Edits to a nanobody against an XRE-family transcriptional regulator

A glutamate in a loop near the C-terminus marks out the site examined here, on an actinomycete transcriptional regulator with an XRE-family helix-turn-helix domain. A nearby aspartate adds further negative charge, and a neighbouring helix carries arginines and small side chains. All structures and outcomes were computed, from predicted complexes assessed at the interface, and none was measured.

Target sequence: MTDGNRTGSALQEQAVQHLCRVLRSARETRGLTQAQIAESAGMTRNHYQLLEAGRSATGDLANPRLSTICALANVLELPLGDLLA

Starting nanobody sequence: QVQLQESGGGLVQAGGSLRLSCAASGTFTYMLGAGWYRQAPGKERELVAGIGYEGRTNYADSVKGRFTISRDNAKNTVYLQMNSLKPEDTAVYYCAVLLMLRTPARPAYSYWGQGTQVTVSS

Predicted starting complex, target first:
């Protein structure tokens, strides 16, 4: 039951936490650095680091674009559906 | 309810080859990715090689061209072929596998093997 004016809902928070866990686990299991992932995905290391922590640059809950999620799935070779749930 | 079986380590002369295997069994949906790590006495554990769901690989600079990581999805097994071995490759080697479990508490989780000794003599 969820609705929030703070750039997210309870479902978004849940999806972000899942995304963060899967991204971190996939990167660490393969022994890749945040810098390597960011470079391959076409984003800054700082942006990726915040995303992996579940945050935006303003400190709010992360809200990545679908294109960002697809790029990360591609770089980490993860099934897209497993990133969100 | 997940078990990893590592095998293939041992003593080998410099210039020789070994093949490590890491087979995952138990309750999980599939293997998302894997890595081989090693730790020599007095040193930090380091990545040797990693492999993704679709088979893309990455390697430590020190082993590029000599080691090959691969996976057999039907057997849920990851391999490390180690050629042109050097004494500097002597270490305990650990496999790590990321398994999709699809449970609420642990949708995906990394499991680590117990380690297998590789000793390369001059």
């Amino acid at each position: 039951m969820t609705d929030g004016n703070r750039t997210g809902s309870a479902l978004q928070e849940q999806a972000v936490q899942h995304l963060c866990r899967v991204l971190r686990s996939a990167r660490e299991t393969r022994g890749l650095t945040q810098a390597q992932i960011a470079e391959s995905a076409g984003m800054t290391r700082n942006h990726y680091q915040l995303l992996e922590a579940g945050r935006s640059a303003t400190g709010d809950l992360a809200n990545p674009r679908l294109s960002t999620i697809c790029a990360l799935a591609n770089v980490l070779e993860l099934p897209l559906g497993d990133l969100l749930a | 309810q997940v078990q990893l079986q590592e095998s293939g380590g041992g003593l080998v002369q410099a210039g020789g080859s070994l093949r490590l295997s890491c087979a995952a069994s138990g309750t999980f949906t599939y293997m998302l990715g894997a890595g081989w790590y090693r730790q020599a006495p007095g040193k930090e554990r380091e990545l040797v090689a990693g492999i993704g769901y679709e088979g893309r690989t990455n390697y430590a600079d020190s082993v590029k061209g000599r080691f090959t990581i691969s996976r057999d999805n039907a057997k849920n097994t990851v391999y490390l072929q180690m050629n042109s071995l050097k004494p500097e490759d002597t270490a305990v080697y650990y496999c790590a596998v990321l398994l999709m479990l699809r449970t609420p508490a642990r949708p995906a989780y990394s499991y680590w093997g117990q380690g297998t000794q590789v000793t390369v003599s001059s």

Residues are numbered sequentially along each chain, not by an antibody scheme. In the starting model, the binder's CDR2 lay along the loop glutamate, Glu77, and CDR1 rested against target Pro79. CDR3 reached target Asp82 and the helix running from His18 to Arg30, while framework residues Tyr37 and Leu47 met the end of that helix. Each round edited the best design so far, called the baseline.

Round 1 changed binder Leu99 to Ala in CDR3, which was predicted to impair binding. Neither side chain made steady contact with the target. However, the salt bridge to target Asp82 passed from binder Arg102 to Arg106, and binder Pro107 left target His18, suggesting that the leucine helped shape the loop. The starting design remained the baseline.

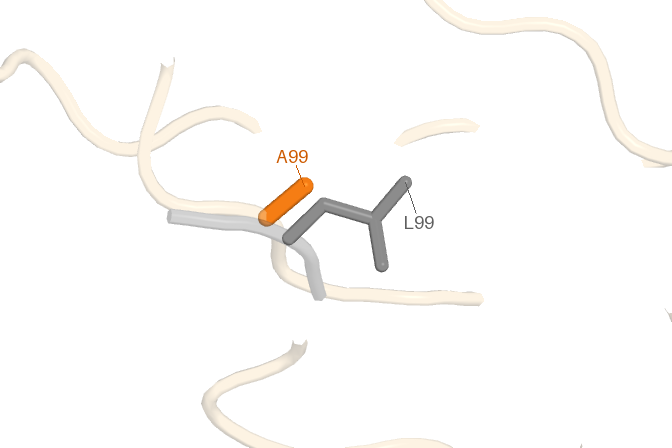
Leu99 to Ala, with no target residue close enough to draw; close-ups show the old side chain in gray, the new in orange and target residues in blue. Only one of the repeated predictions is pictured each time, with dashes for its possible hydrogen bonds; the text counts only contacts that most of the models share.

The main finding for round 2, binder Gly50 to Asn in CDR2, was a large predicted weakening of the interaction. The glycine had only grazed target Arg30, and the variant could not be placed on the target with confidence. There may have been no room for a side chain here. The edit was dropped.

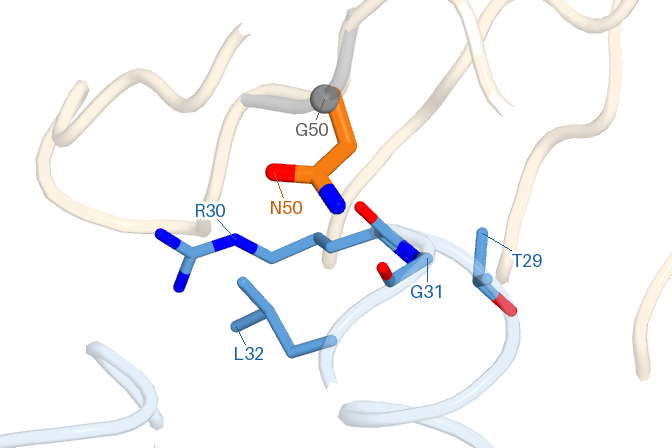
Gly50 to Asn, laid onto the baseline pose beside target Thr29, Arg30, Gly31 and Leu32.

Round 3 set binder Gly52 to Pro and Tyr53 to Arg, both in CDR2, against the baseline, and the prediction strongly favored the baseline. Gly52 had lain lightly against target Arg30 and Glu77, while Tyr53 had touched Pro79 and shared a backbone hydrogen bond with Glu77. No reliable complex emerged. Proline may have distorted the loop, but the edits could not be judged separately, and neither was kept.

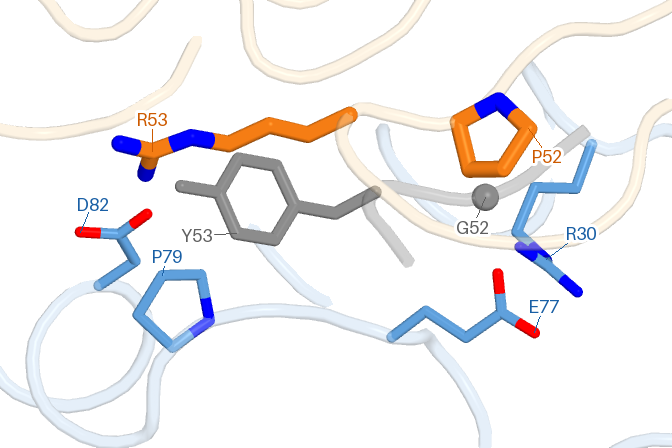
Gly52 to Pro and Tyr53 to Arg, near target Arg30, Glu77, Pro79 and Asp82.

In round 4, binder Arg56 to Ser in CDR2 with Leu98 to Val in CDR3 was predicted to impair binding severely. Arg56 had formed a salt bridge with target Glu77, and Leu98 had covered Ser25, Ala26 and Thr29 on the target helix. Both side chains were shortened at once and the model settled on no dependable arrangement, so the cause was unresolved. Both edits were discarded.

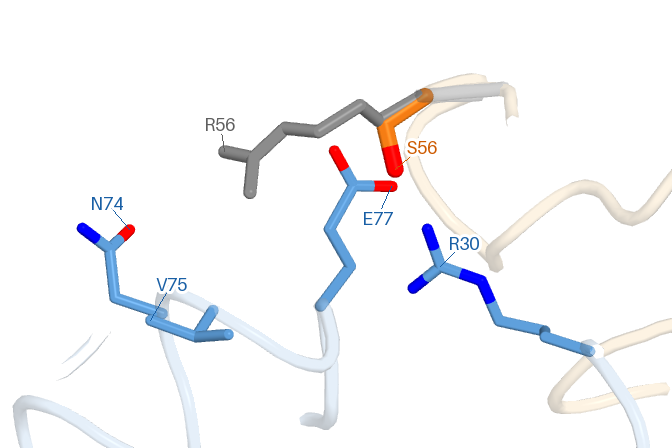
Arg56 to Ser, laid onto the baseline pose near target Arg30, Val75 and Glu77.

Round 5 changed binder Met100 to Arg in CDR3, and the notable result was a stronger predicted interaction. Methionine had merely rested against target Asp82. Arginine formed a salt bridge with it, as binder Arg102 lost its own, and hydrogen-bonded to the backbone of the target's terminal Ala85. A long cationic side chain appeared to suit this acidic corner, and the variant became the baseline.

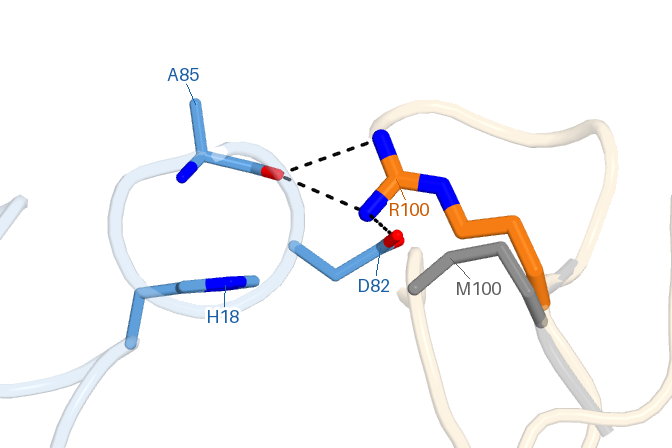
Met100 to Arg, with target His18, Asp82 and Ala85.

Round 6 compared binder Arg100 to Thr with the new baseline, and the baseline had the advantage in predicted binding. Threonine hydrogen-bonded to target Asp82 but gave up the salt bridge and the link to Ala85. Polarity alone seemed a poor substitute for charge and reach, so Arg100 stayed.

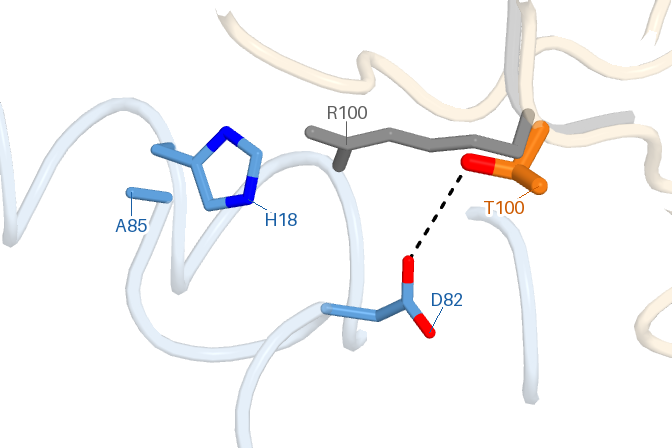
Arg100 to Thr, with target His18, Asp82 and Ala85.

In round 7, binder Leu98 to Ile impaired predicted binding by a wide margin. Isoleucine met the same target residues, Ser25, Ala26 and Thr29, so the contacts did not explain the result. Branching next to the backbone may have fitted poorly against the helix. Leucine was retained.

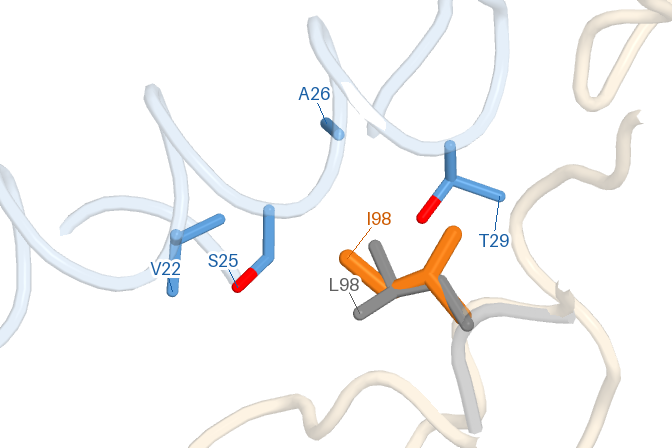
Leu98 to Ile, facing target Val22, Ser25, Ala26 and Thr29.

The point to note for round 8, binder Leu98 to Ala, was that it weakened the modelled interaction, though less than isoleucine had. Alanine still touched target Ser25 and Thr29 but fell short of Ala26. Binder Gly35 gained a backbone hydrogen bond with Thr29, while binder Leu32 lost its contact with target Pro79. A smaller side chain may have let the binder shift while leaving the helix less well covered. The edit was not kept.

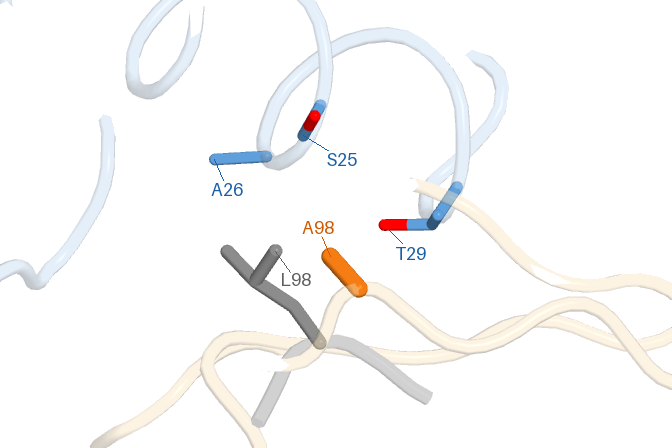
Leu98 to Ala, facing target Ser25, Ala26 and Thr29.

Round 9 matched binder Asn58 to Arg, in CDR2, against the baseline, which held a large predicted advantage. In the starting model, the asparagine had hydrogen-bonded to both the backbone and side chain of target Arg30 and touched target Leu32. The variant had no trustworthy binding position, plausibly because it brought bulk and positive charge up to another arginine. Asn58 was retained.

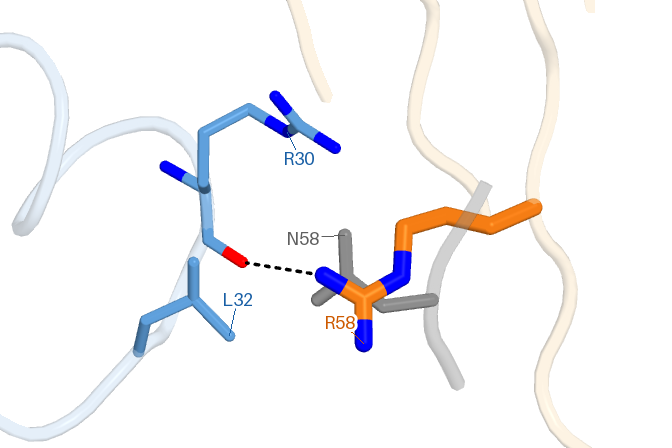
Asn58 to Arg, beside target Arg30 and Leu32.

Round 10 combined binder Gly52 to Ser, Leu98 to Gly and Arg100 to Leu, which together were predicted to impair binding greatly. Ser52 added a hydrogen bond to target Glu77, although binder Tyr53 and Glu54 lost backbone bonds to that residue. Gly98 hardly reached the target helix, and Leu100 lay against Asp82 with no charge to pair with it. These losses echoed earlier rounds, but the share of each edit was unknown. None was carried forward.

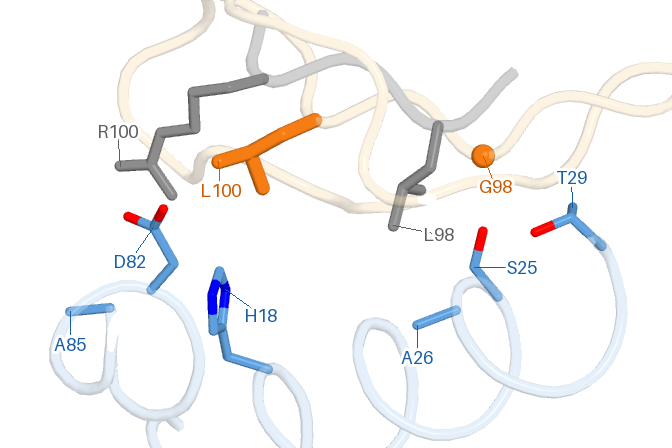
Leu98 to Gly and Arg100 to Leu, with target Ser25, Ala26, Thr29, Asp82 and Ala85.

For round 11, binder Leu32 to Trp in CDR1 with Arg56 to Gln, the essential result was a weaker predicted interaction. The leucine had contacted target Leu78, Pro79 and Asp82. Tryptophan exchanged Pro79 for Val22 and hydrogen-bonded to Asp82, while Gln56 kept the backbone bond to target Glu77 but could not form the salt bridge. Either edit could have been responsible, and the baseline stood.

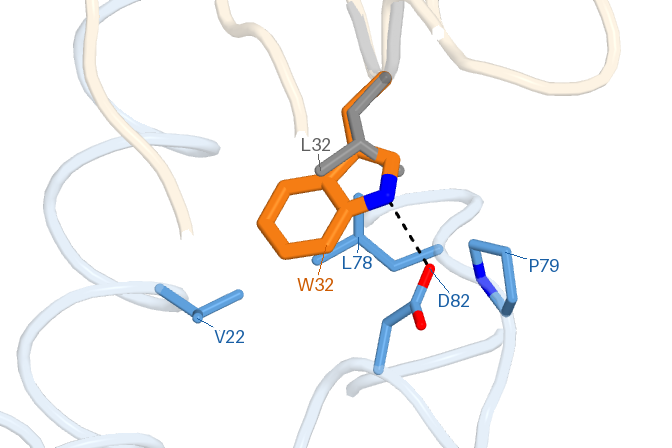
Leu32 to Trp in the binder, with target Val22, Leu78, Pro79 and Asp82.

Round 12 tested binder Arg56 to Gln alone against the baseline, and predicted binding favored the baseline. Glutamine lay against target Glu77 and preserved the backbone hydrogen bond, leaving the salt bridge as the evident loss. This suggested that the charge was useful in this design, and that round 11 need not have reflected any fault in the tryptophan. Arg56 stayed.

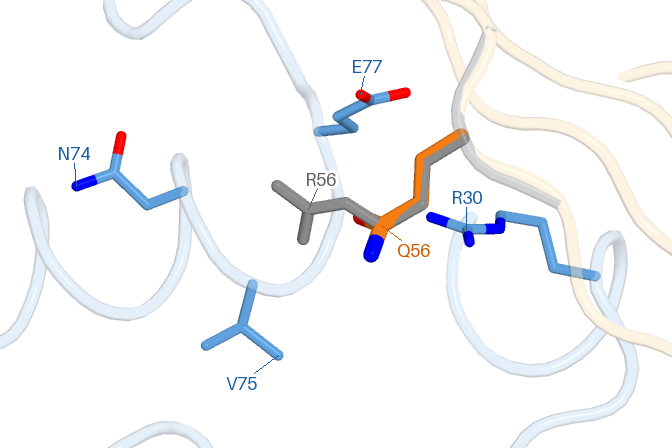
Arg56 to Gln, near target Arg30, Val75 and Glu77.

In round 13, binder Gly50 to Arg severely impaired modelled binding. As with asparagine, the light contact with target Arg30 gave way to a complex too uncertain to interpret. Since a neutral and a charged replacement behaved alike, crowding was a likelier common cause than charge repulsion. The glycine was kept.

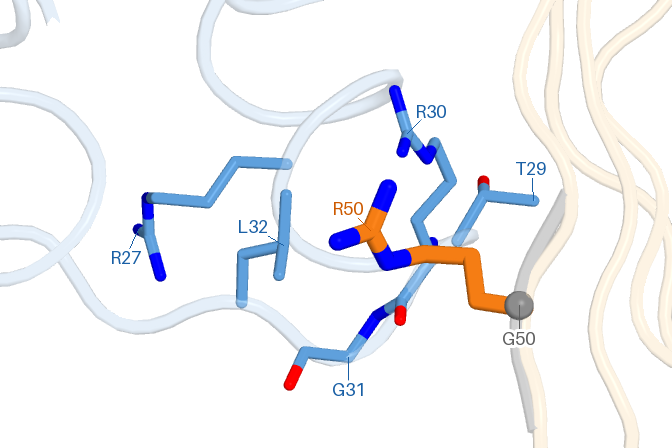
Gly50 to Arg, laid onto the baseline pose near target Arg27, Thr29, Arg30, Gly31 and Leu32.

Round 14 introduced binder Gly52 to Tyr and Gly55 to Arg in CDR2, with Ser110 to Asp in CDR3, and what stood out was a much weaker predicted interaction. Both glycines had sat by target Glu77, Gly55 bonding to it through the backbone, and Ser110 had hydrogen-bonded to target Thr29. No credible placement was found. Large side chains may have disrupted the CDR2 turn, though the aspartate could also have contributed. All were dropped.

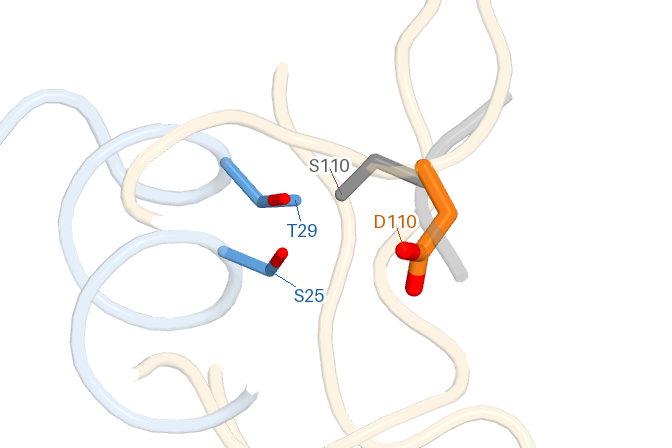
Ser110 to Asp, laid onto the baseline pose beside target Ser25 and Thr29.

Round 15 weighed binder Tyr53 to Asp against the baseline, and the predicted advantage went to the baseline. Aspartate kept a backbone bond to the side chain of target Glu77 but lost the backbone-to-backbone bond and the contact with Pro79. A short acid beside a glutamate was probably a poor match, and new CDR3 contacts with target Arg21 did not compensate. The edit was set aside.

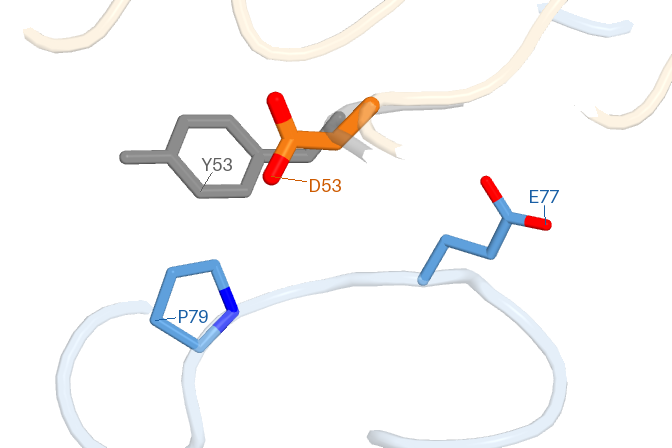
Tyr53 to Asp, with target Glu77 and Pro79.

In round 16, binder Tyr109 to Ser in CDR3 was predicted to improve binding. The tyrosine had no steady target contact, and serine only brushed target Ser25. Neighbouring binder Ser110, however, gained a hydrogen bond to the Ser25 backbone, although binder Tyr53 and Asn58 lost bonds elsewhere. Removing the ring may have let CDR3 settle closer to the helix. This variant became the baseline.

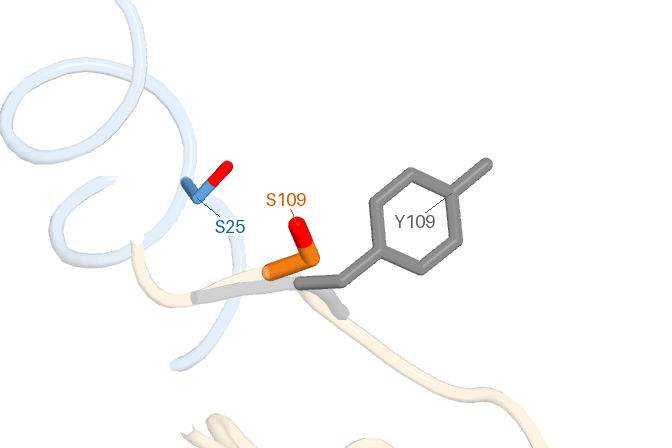
Tyr109 to Ser, beside target Ser25.

The chief observation for round 17, binder Arg56 to Tyr with Pro107 to His in CDR3, was a large predicted weakening of the interaction. Tyr56 stayed against target Glu77 without the salt bridge. Pro107 had nestled against target His18 and Arg21, whereas histidine made only glancing contact with His18. Binder Ser110 also lost its new bond to target Ser25. Either edit may have loosened the fit, and neither was kept.

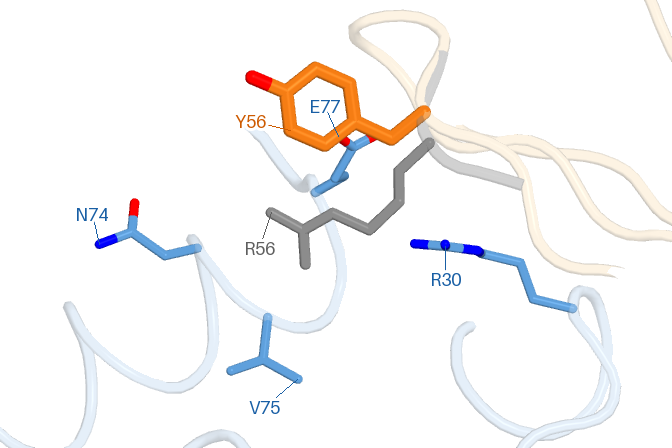
Arg56 to Tyr, near target Arg30, Val75 and Glu77.

Round 18 compared binder Tyr53 to Arg plus Pro104 to Arg, in CDR3, with the baseline, and the variant had the predicted advantage. Arg53 maintained contact with target Glu77 and Pro79 and added a backbone hydrogen bond to Glu77. Arg104 formed a salt bridge with target Asp82, where proline had made no steady contact. The pair gained even though binder Arg56 lost its salt bridge to Glu77, perhaps because both edits brought positive charge to an acidic surface. The result also cast suspicion on Pro52 in round 3. Both edits entered the baseline.

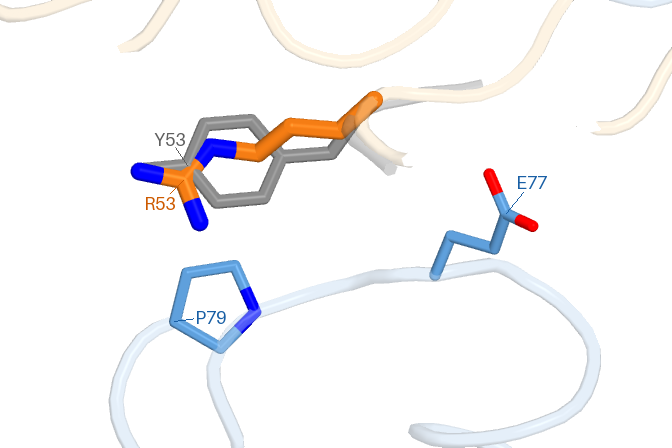
Tyr53 to Arg, with target Glu77 and Pro79.

In round 19, binder Glu54 to Leu in CDR2, with Arg106 to Glu and Ser110 to Thr in CDR3, was predicted to improve binding. Leu54 kept the backbone bond to target Glu77 while removing a negative charge beside it. Glu106 formed a salt bridge with target Arg21, where arginine had found no steady partner. Thr110 preserved the hydrogen bonds to target Ser25 and Thr29 and fitted against Thr29, probably through its added methyl group. No edit could be credited individually, and all were kept.

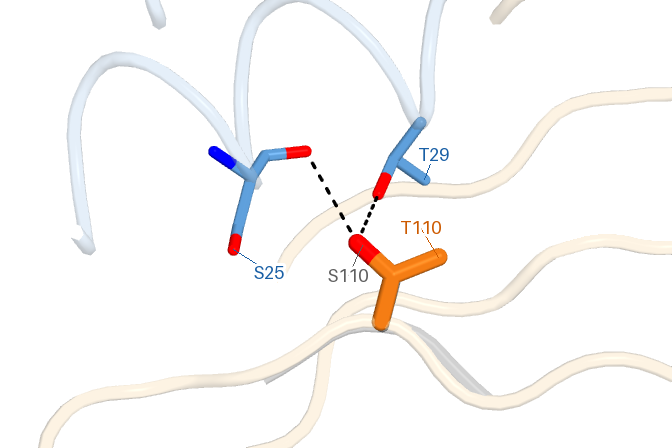
Ser110 to Thr, beside target Ser25 and Thr29.

The round 19 variant was the best design overall, with a confidently modelled interface and predicted binding far better than at the start. It carried Tyr53 to Arg, Glu54 to Leu, Met100 to Arg, Pro104 to Arg, Arg106 to Glu, Tyr109 to Ser and Ser110 to Thr.

Final nanobody sequence: QVQLQESGGGLVQAGGSLRLSCAASGTFTYMLGAGWYRQAPGKERELVAGIGRLGRTNYADSVKGRFTISRDNAKNTVYLQMNSLKPEDTAVYYCAVLLRLRTRAEPASTYWGQGTQVTVSS

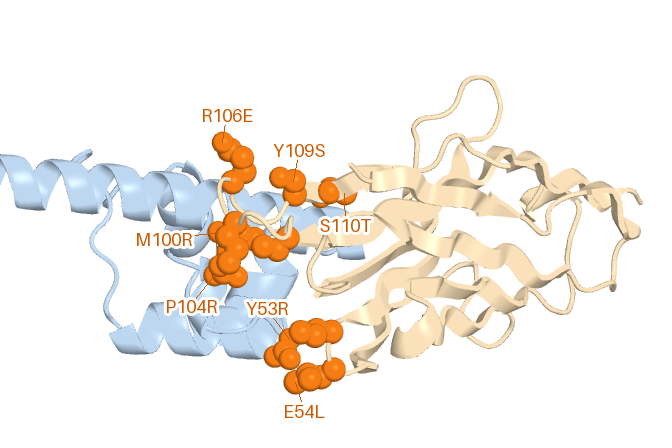
The final complex, with the target in pale blue, the binder in pale orange and the side chains that differ from the start as orange spheres.

For this target, the predictions favored matching charge locally. Target Asp82 was best served by long cationic side chains, with binder Arg100 supported by single edits and Arg104 as part of a pair. Target Arg21 accepted a glutamate at binder position 106. Target Glu77 was held mainly by backbone hydrogen bonds from binder positions 53 to 56, and the most favored design had arginine at 53 and 56 and no acid at 53 or 54. Nonpolar contact with target Pro79 came from binder Tyr30 and Leu32.

Along the target helix, the predictions favored binder Leu98 over Ser25, Ala26 and Thr29, Pro107 against His18 and Arg21, and small hydroxyl-bearing residues at 109 and 110. Near target Arg30 they favored binder Gly50 and Asn58. They disfavored adding a side chain at 50, placing arginine at 58, shortening or β-branching Leu98, and trimming Leu99 despite its lack of steady target contact. Binder Gly52 and Gly55 also appeared safest left alone, although they were only ever changed alongside other residues.